# Tuning a minibinder against a response regulatory domain

The target is a response regulatory domain-containing protein from Candidatus Firestonebacteria.

Target sequence: MKTILVVDDEENIRQLYSEAFKEEGYNVLLAATGTEGLEMASKNTVDLIILDIRLPDIDGLSVLEKLSRDNKKEVPPVILNSAYSGYENNSNVWLAEKYLIKSGDLEELKNTVKKIVERK

Starting binder: SEIERRIAEAREIKRALAIVYIAFEKAGDDGEAAREVLAALRRVVALIGLLESELEREERRRRRQ

A model of the two together, with the target as the first chain:
């Protein structure tokens, strides 16, 4: 069973994604802050991270860089999931597998997760 | 599978190149070496896309058996 870590500061988003991905057969871990996300990624075997850019403590692009610099552990693929366009030109985006804009239709996110997790 | 192994290797190279490119950017260095790293990074991203397409085709062939 594959484990997805969702890092997003909005409770309704965390619950929506948790329900959707549990229904697809994934184990789901939830983090409300960037620091919590880094801790959970360190303590658990995570197969994919869905990472919001705007977080209350540290931005998700900085979380992504910290994850990528940890040479002691295999880095899971990261999907950046933002309410905003305009971050695409930040060089840290190169460290992500995909950059997806939040929408009301979860089908693109689900399909992207499936492609990445099943081909990994 | 061999294609899966090659994808994993290419992703490691992509990560390494991205880290190097970000370091050039933080130093304010946009010289020839920085441009070469960016070009290499773009080529590795393209390679990953090609390998993923090949993997999808191989998986379809296996399902027919």
């Amino acid at each position: 069973m594959k484990t997805i870590l969702v890092v997003d500061d909005e409770e309704n988003i965390r619950q929506l994604y948790s329900e959707a991905f549990k229904e697809e057969g994934y184990n789901v871990l939830l983090a409300a802050t960037g620091t919590e996300g880094l801790e959970m990624a360190s303590k658990n075997t995570v197969d994919l991270i869905i990472l919001d850019i705007r977080l209350p403590d540290i931005d998700g692009l900085s979380v992504l860089e910290k994850l990528s610099r940890d040479n002691k552990k295999e880095v899971p693929p990261v999907i950046l999931n933002s309410a905003y366009s305009g971050y695409e030109n930040n060089s840290n985006v190169w460290l992500a597998e995909k950059y997806l804009i939040k929408s009301g239709d979860l089908e693109e996110l689900k399909n992207t997760v499936k492609k990445i997790v099943e081909r990994k | 599978s061999e294609i899966e192994r090659r994808i994993a290797e290419a992703r490691e190279i992509k990560r390494a190149l991205a880290i190097v490119y970000i370091a050039f950017e933080k130093a304010g260095d946009d010289g020839e070496a920085a441009r070469e790293v960016l070009a290499a990074l773009r080529r590795v991203v393209a390679l990953i896309g090609l390998l993923e397409s090949e993997l999808e085709r191989e998986e379809r062939r296996r399902r027919r058996q």

All structures and binding changes here come from computer prediction, not from lab measurement.

## Step 1

Q: Binder Ile19, in helix 1, grazes the target's Ser68, Arg69 and Leu95, while Arg42, in helix 2, rests on the target's Trp94. Do Ile19 to Leu and Arg42 to Lys gain or lose predicted affinity?

A: They gain it, and this variant becomes the incumbent, the best design so far. Leu19 settles against all three residues, while Lys42 only brushes Trp94. Leucine's shape may fit better, but neither swap is tested alone.

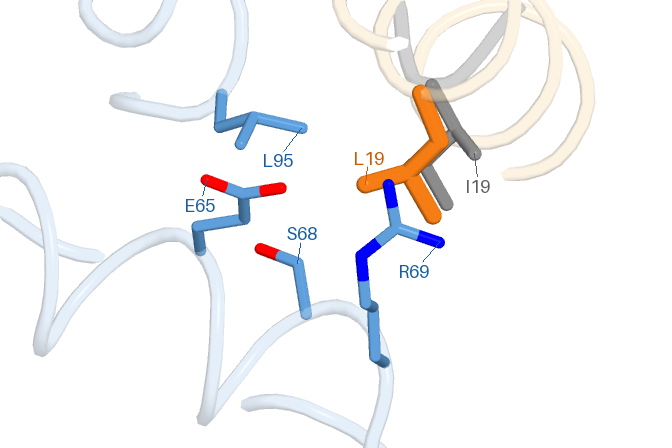
Ile19 to Leu near the target's Glu65, Ser68, Arg69 and Leu95, with the old side chain gray, the new one orange and target residues blue. Each close-up shows one of several predicted models, with close polar atoms joined by dashes; the discussion ignores those that don't recur across predictions.

## Step 2

Q: In binder helix 1, Glu4 skims the target's Arg119, Arg11 forms a salt bridge with Glu97, Arg15 lies against Ser68 and Val75, and Ile22 against Ser91, Asn92 and Leu95. Are Glu4 to Trp, Arg11 to Gln, Arg15 to Asp and Ile22 to Leu a predicted improvement?

A: No, a long way backward. The variant has no reliable placement on the target, so no single swap can be blamed.

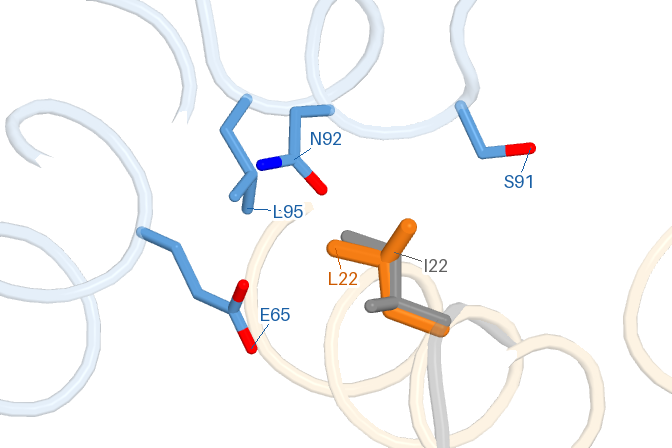
Ile22 to Leu, overlaid on the incumbent's pose, with the target's Glu65, Ser91, Asn92 and Leu95.

## Step 3

Q: Binder Arg15 meets the target's Ser68 and Val75, Lys26 pairs with Glu65, Leu41 touches Trp94, and Glu52 sits near the similarly charged Glu97. Keep, cut or indifferent on Arg15 to Glu, Lys26 to Ala, Leu41 to Phe and Glu52 to Tyr?

A: Cut; predicted binding worsens sharply, and the pose is uncertain. Losing a salt bridge or crowding Trp94 could each contribute.

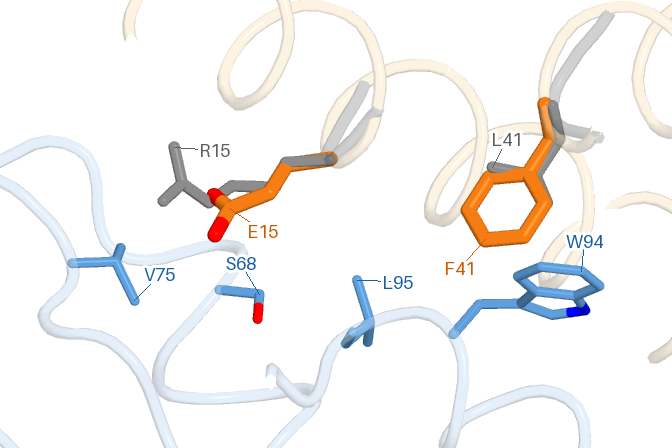
Arg15 to Glu and Leu41 to Phe, overlaid on the incumbent's pose, with the target's Ser68, Val75, Trp94 and Leu95.

## Step 4

Q: Leu41, in binder helix 2, presses against the target's Trp94. Does Leu41 to Ile alone make a better binder in the model?

A: No, a far worse one, with no dependable pose. Isoleucine has the same atoms as leucine but branches closer to the backbone, so the fit here probably depends on shape as well as hydrophobicity.

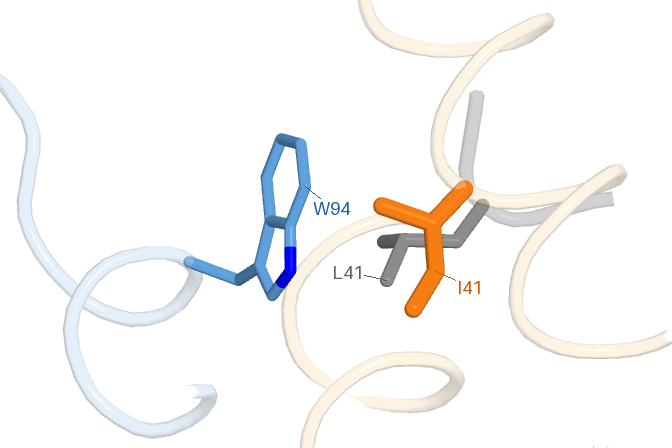
Leu41 to Ile beside the target's Trp94.

## Step 5

Q: Arg15, in binder helix 1, leans on the target's Ser68 and Val75. Does Arg15 to Val improve predicted binding, or is it a liability?

A: Neither; it is about neutral, and the incumbent stays. Val15 lightly touches Ser68 and Leu95, while binder Glu52 comes to rest on the target's Arg119. Neither arginine's length nor its charge seems essential in this design.

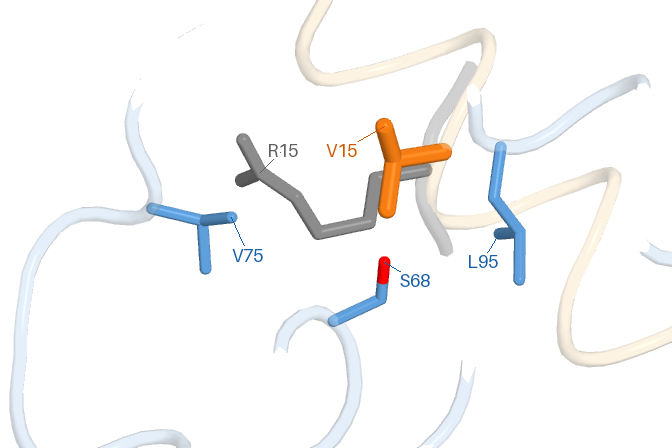
Arg15 to Val near the target's Ser68, Val75 and Leu95.

## Step 6

Q: Binder Glu4 grazes the target's Arg119, Glu12 has no lasting contact, Glu25 hydrogen-bonds to Ser91, and Val45 touches Trp94. Do Glu4 to Trp, Glu12 to Pro, Glu25 to Thr and Val45 to Met push predicted affinity up or down?

A: Far down, and the complex can no longer be modelled with confidence. Proline tends to break helices, which makes it a suspect in helix 1, but the other swaps may share the blame.

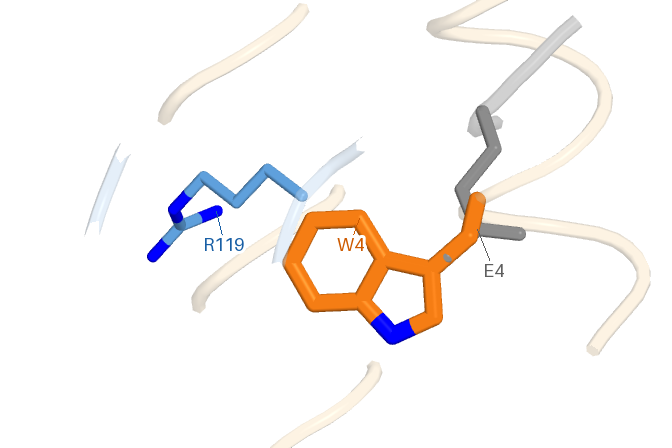
Glu4 to Trp, overlaid on the incumbent's pose, with the target's Arg119.

## Step 7

Q: In binder helix 2, Lys42 brushes the target's Trp94 and Glu52 lies near Glu97. Do Lys42 to Glu and Glu52 to His gain or lose predicted affinity?

A: They lose a great deal, leaving no trustworthy pose. The old contacts do not explain this, since one was slight and the other looked unfavorable.

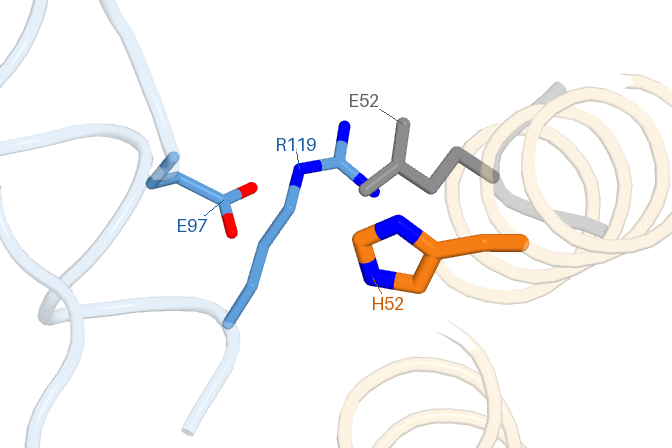
Glu52 to His, overlaid on the incumbent's pose, with the target's Glu97 and Arg119.

## Step 8

Q: Binder Leu41 sits against the target's Trp94. Is Leu41 to Met predicted to improve on the incumbent?

A: No, it is a setback, though milder than isoleucine. Met41 still reaches Trp94, and binder Lys14 now lies against the ring too. Flexible methionine may adapt to the space without filling it as snugly as leucine.

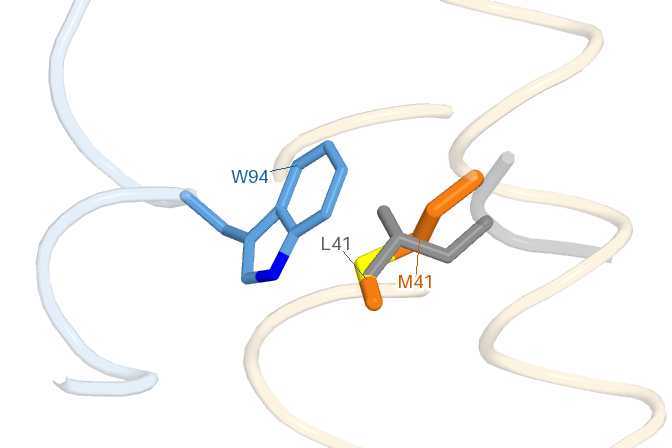
Leu41 to Met beside the target's Trp94.

## Step 9

Q: Arg11, in binder helix 1, makes a salt bridge with Glu97, in a target loop. What is the call on Arg11 to Gln alone: keep, cut or indifferent?

A: Keep; predicted binding improves, giving a new incumbent. Gln11 lies against Glu97 without a charge pair. Binder Glu4 and Ile7 now meet the target's Arg119, and Tyr21 shifts from Ser91 to Trp94, while Arg15 leaves Ser68 and Val45 loosens from Trp94. The shorter side chain may let the helix seat better. This swap was also in step 2, a reminder that a losing group can hide a useful change.

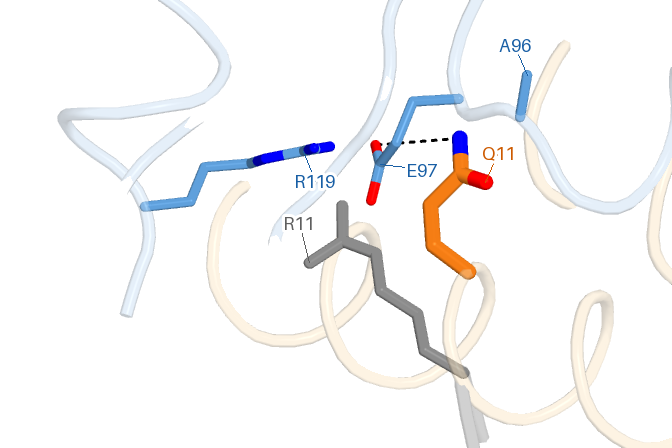
Arg11 to Gln near the target's Ala96, Glu97 and Arg119.

## Step 10

Q: Binder Gln11 touches the target's Glu97, and Lys26 pairs with Glu65 close to the positive Arg69. Do Gln11 to Glu and Lys26 to Arg make a better predicted binder?

A: No, a worse one. Arg26 has the same charged neighbors as lysine, and binder Glu52 gains a salt bridge with the target's Arg119. Glu11, however, puts a negative charge against Glu97. That repulsion is the likelier cause, though it is not isolated.

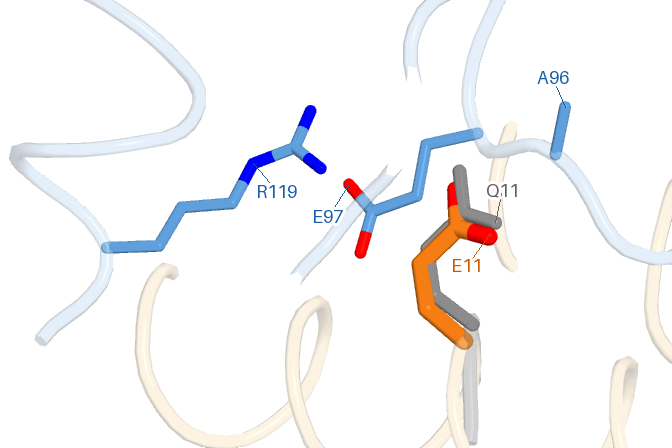
Gln11 to Glu near the target's Ala96, Glu97 and Arg119.

## Step 11

Q: Val45, in binder helix 2, now only just reaches the target's Trp94. Is Val45 to Ile predicted to help, or is it a liability?

A: Neither; it is roughly neutral, so the incumbent keeps valine. The extra carbon of Ile45 restores contact with Trp94, but that contact apparently adds little.

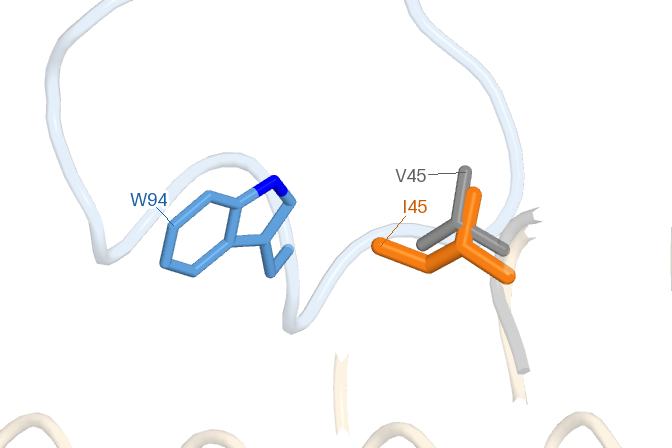
Val45 to Ile beside the target's Trp94.

## Step 12

Q: Binder Gln11 rests on the target's Glu97. Does Gln11 to Tyr push modelled affinity up or down?

A: Down. Tyr11 still touches Glu97, but binder Tyr21 and Leu38 lose the target's Trp94, Lys14 and Val45 gain it, and Tyr21 returns to Ser91. This partly undoes step 9, suggesting that bulk at position 11, whether arginine or tyrosine, seats the binder less well.

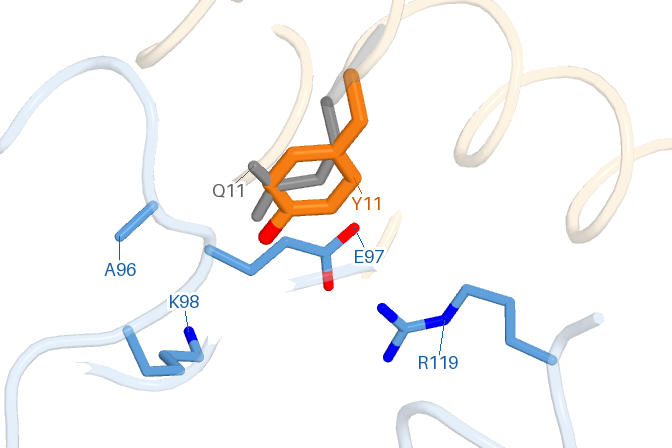
Gln11 to Tyr near the target's Ala96, Glu97, Lys98 and Arg119.

## Step 13

Q: In binder helix 1, Lys14 hydrogen-bonds to the backbone of the target's Ala96, and Ala18 nestles against Trp94 and Leu95. Do Lys14 to Tyr and Ala18 to Phe gain or lose predicted affinity?

A: They lose heavily, and no convincing pose emerges. Phenylalanine probably lacks room where alanine already touches the target, though losing lysine's hydrogen bond could matter too.

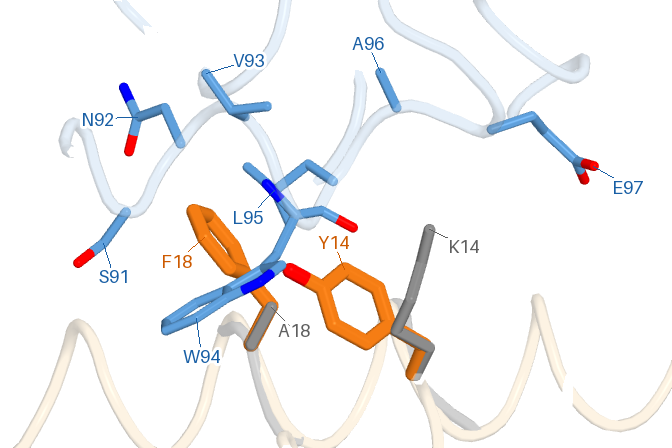
Ala18 to Phe and Lys14 to Tyr, overlaid on the incumbent's pose, with the target's stretch from Ser91 to Glu97.

## Step 14

Q: In the incumbent, Arg15 now pairs with the target's Glu97 and Glu52 with Lys98. Binder Ile22 touches Ser91, Asn92 and Leu95, and Glu25 hydrogen-bonds to Ser91. Are Arg15 to Glu, Ile22 to Met, Glu25 to Val and Glu52 to Asp a predicted improvement?

A: No, a large setback, with the binder's position left in doubt. Glu15 would face a like charge and Val25 cannot make the side-chain hydrogen bond, but the individual costs are unknown.

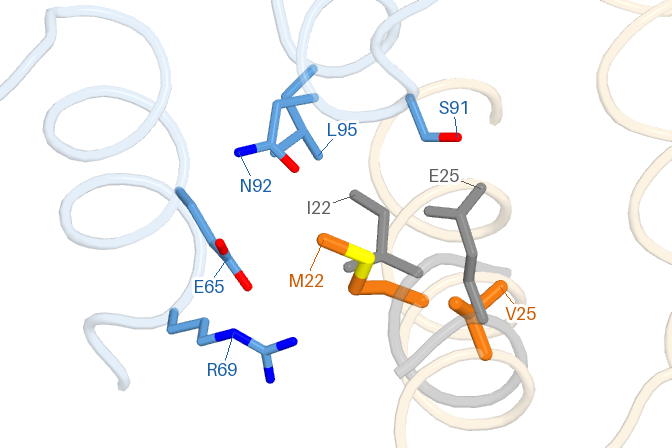
Ile22 to Met and Glu25 to Val, overlaid on the incumbent's pose, with the target's Glu65, Arg69, Ser91, Asn92 and Leu95.

## Step 15

Q: Glu59, late in binder helix 2, has no consistent contact with the target. Keep, cut or indifferent on Glu59 to Ile?

A: Cut; predicted binding falls steeply and the pose becomes unreliable. The contacts offer no explanation.

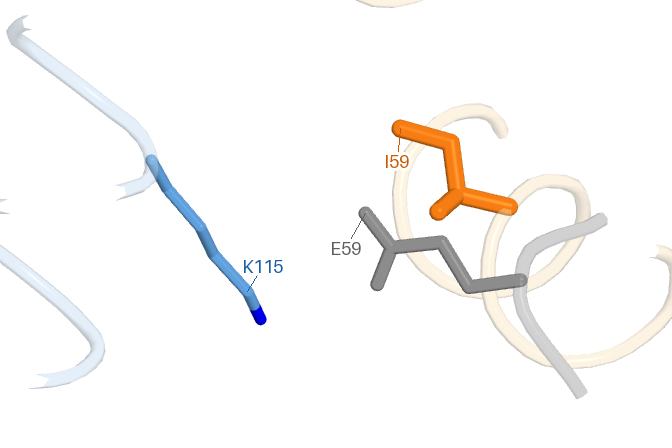
Glu59 to Ile, overlaid on the incumbent's pose, with the target's Lys115.

## Step 16

Q: Ala23, in binder helix 1, makes no regular contact with the target. Does Ala23 to Asp make a better binder in the model?

A: Yes, and it becomes the incumbent. Asp23 forms a salt bridge with the target's Arg69, and binder Glu52 gains one with Arg119. Arg69 lies near the binder's positive Lys26, so an acid here plausibly eases that repulsion as well.

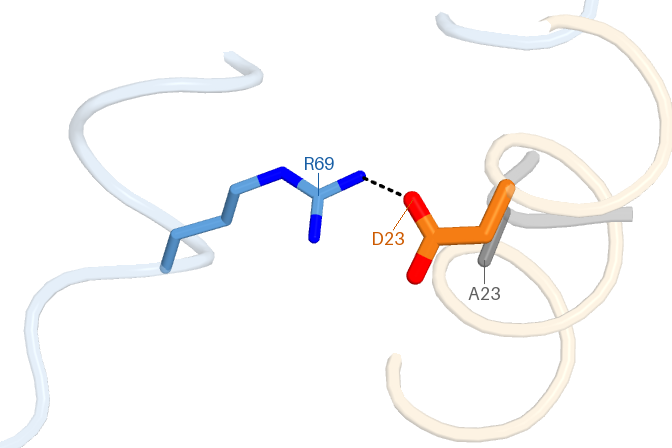
Ala23 to Asp beside the target's Arg69.

## Step 17

Q: Binder Glu2 and Ala8 have no stable target contacts, Glu4 lies against the target's Arg119, and Val45 grazes Trp94. Do Glu2 to Met, Glu4 to Ala, Ala8 to Asn and Val45 to Ile improve predicted binding, or are they a liability?

A: They improve it, and all four are carried forward. Asn8 lies against Arg119 and hydrogen-bonds to both its side chain and backbone. Ala4 still touches Arg119, Ile45 meets Trp94, Met2 stays clear of the target, and Glu52 loses its bridge to Arg119. Asn8 is a plausible contributor, since Ile45 alone was neutral earlier, but no variant isolates it.

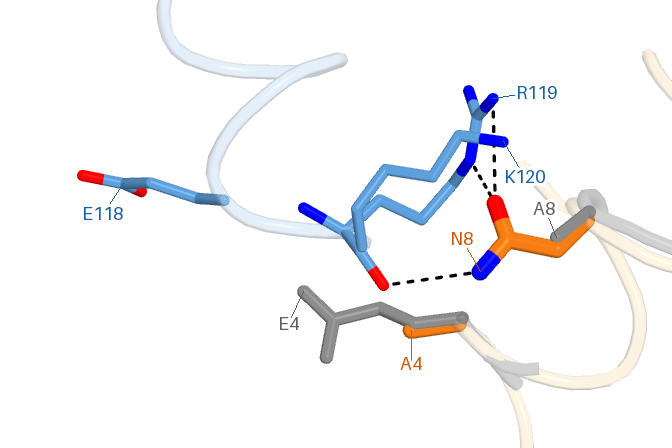
Glu4 to Ala and Ala8 to Asn near the target's Glu118, Arg119 and Lys120.

## The best design

The step 17 variant is best overall, with a confidently modelled interface and far better predicted binding than the start. It combines the swaps from steps 1, 9, 16 and 17.

Final binder: SMIARRINEAQEIKRALALVYIDFEKAGDDGEAAREVLAALKRVIALIGLLESELEREERRRRRQ

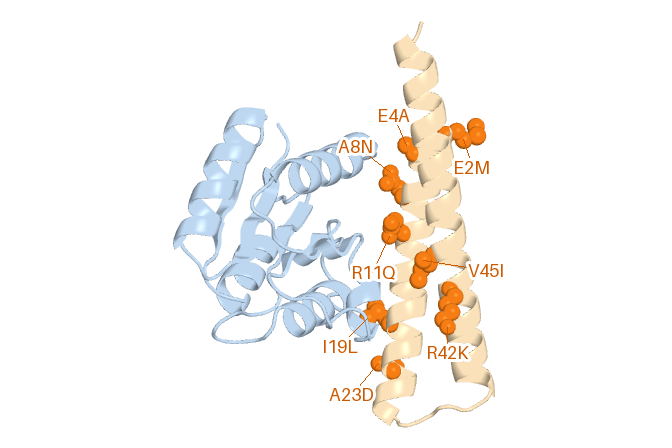
The whole final complex, target pale blue and binder pale orange, with side chains that differ from the start as orange spheres.

## What this target wants

The predictions favor a close hydrophobic fit around the target's Trp94 and Leu95. Binder Ala18, Tyr21, Leu38, Leu41 and Ile45 surround the tryptophan, while Ala18, Leu19 and Ile22 cover the leucine. Position 41 prefers leucine to isoleucine or methionine, position 45 accepts valine or isoleucine, and position 18 is probably best kept small.

Around that core, they favor matched polar partners: a modest, neutral glutamine at binder position 11 beside the target's Glu97, and an acid at 23 facing Arg69. The best design also pairs binder Asn8 with the target's Arg119, Lys14 with the Ala96 backbone, Arg15 with Glu97, Glu25 with Ser91, Lys26 with Glu65 and Glu52 with Lys98, though the worth of each is not established.

The predictions argue against bulk at binder position 11 and against replacing Glu59 with isoleucine. On weaker evidence from grouped swaps, they also disfavor acids at 11 or 15, aromatic rings at 14 and 18, and proline within helix 1.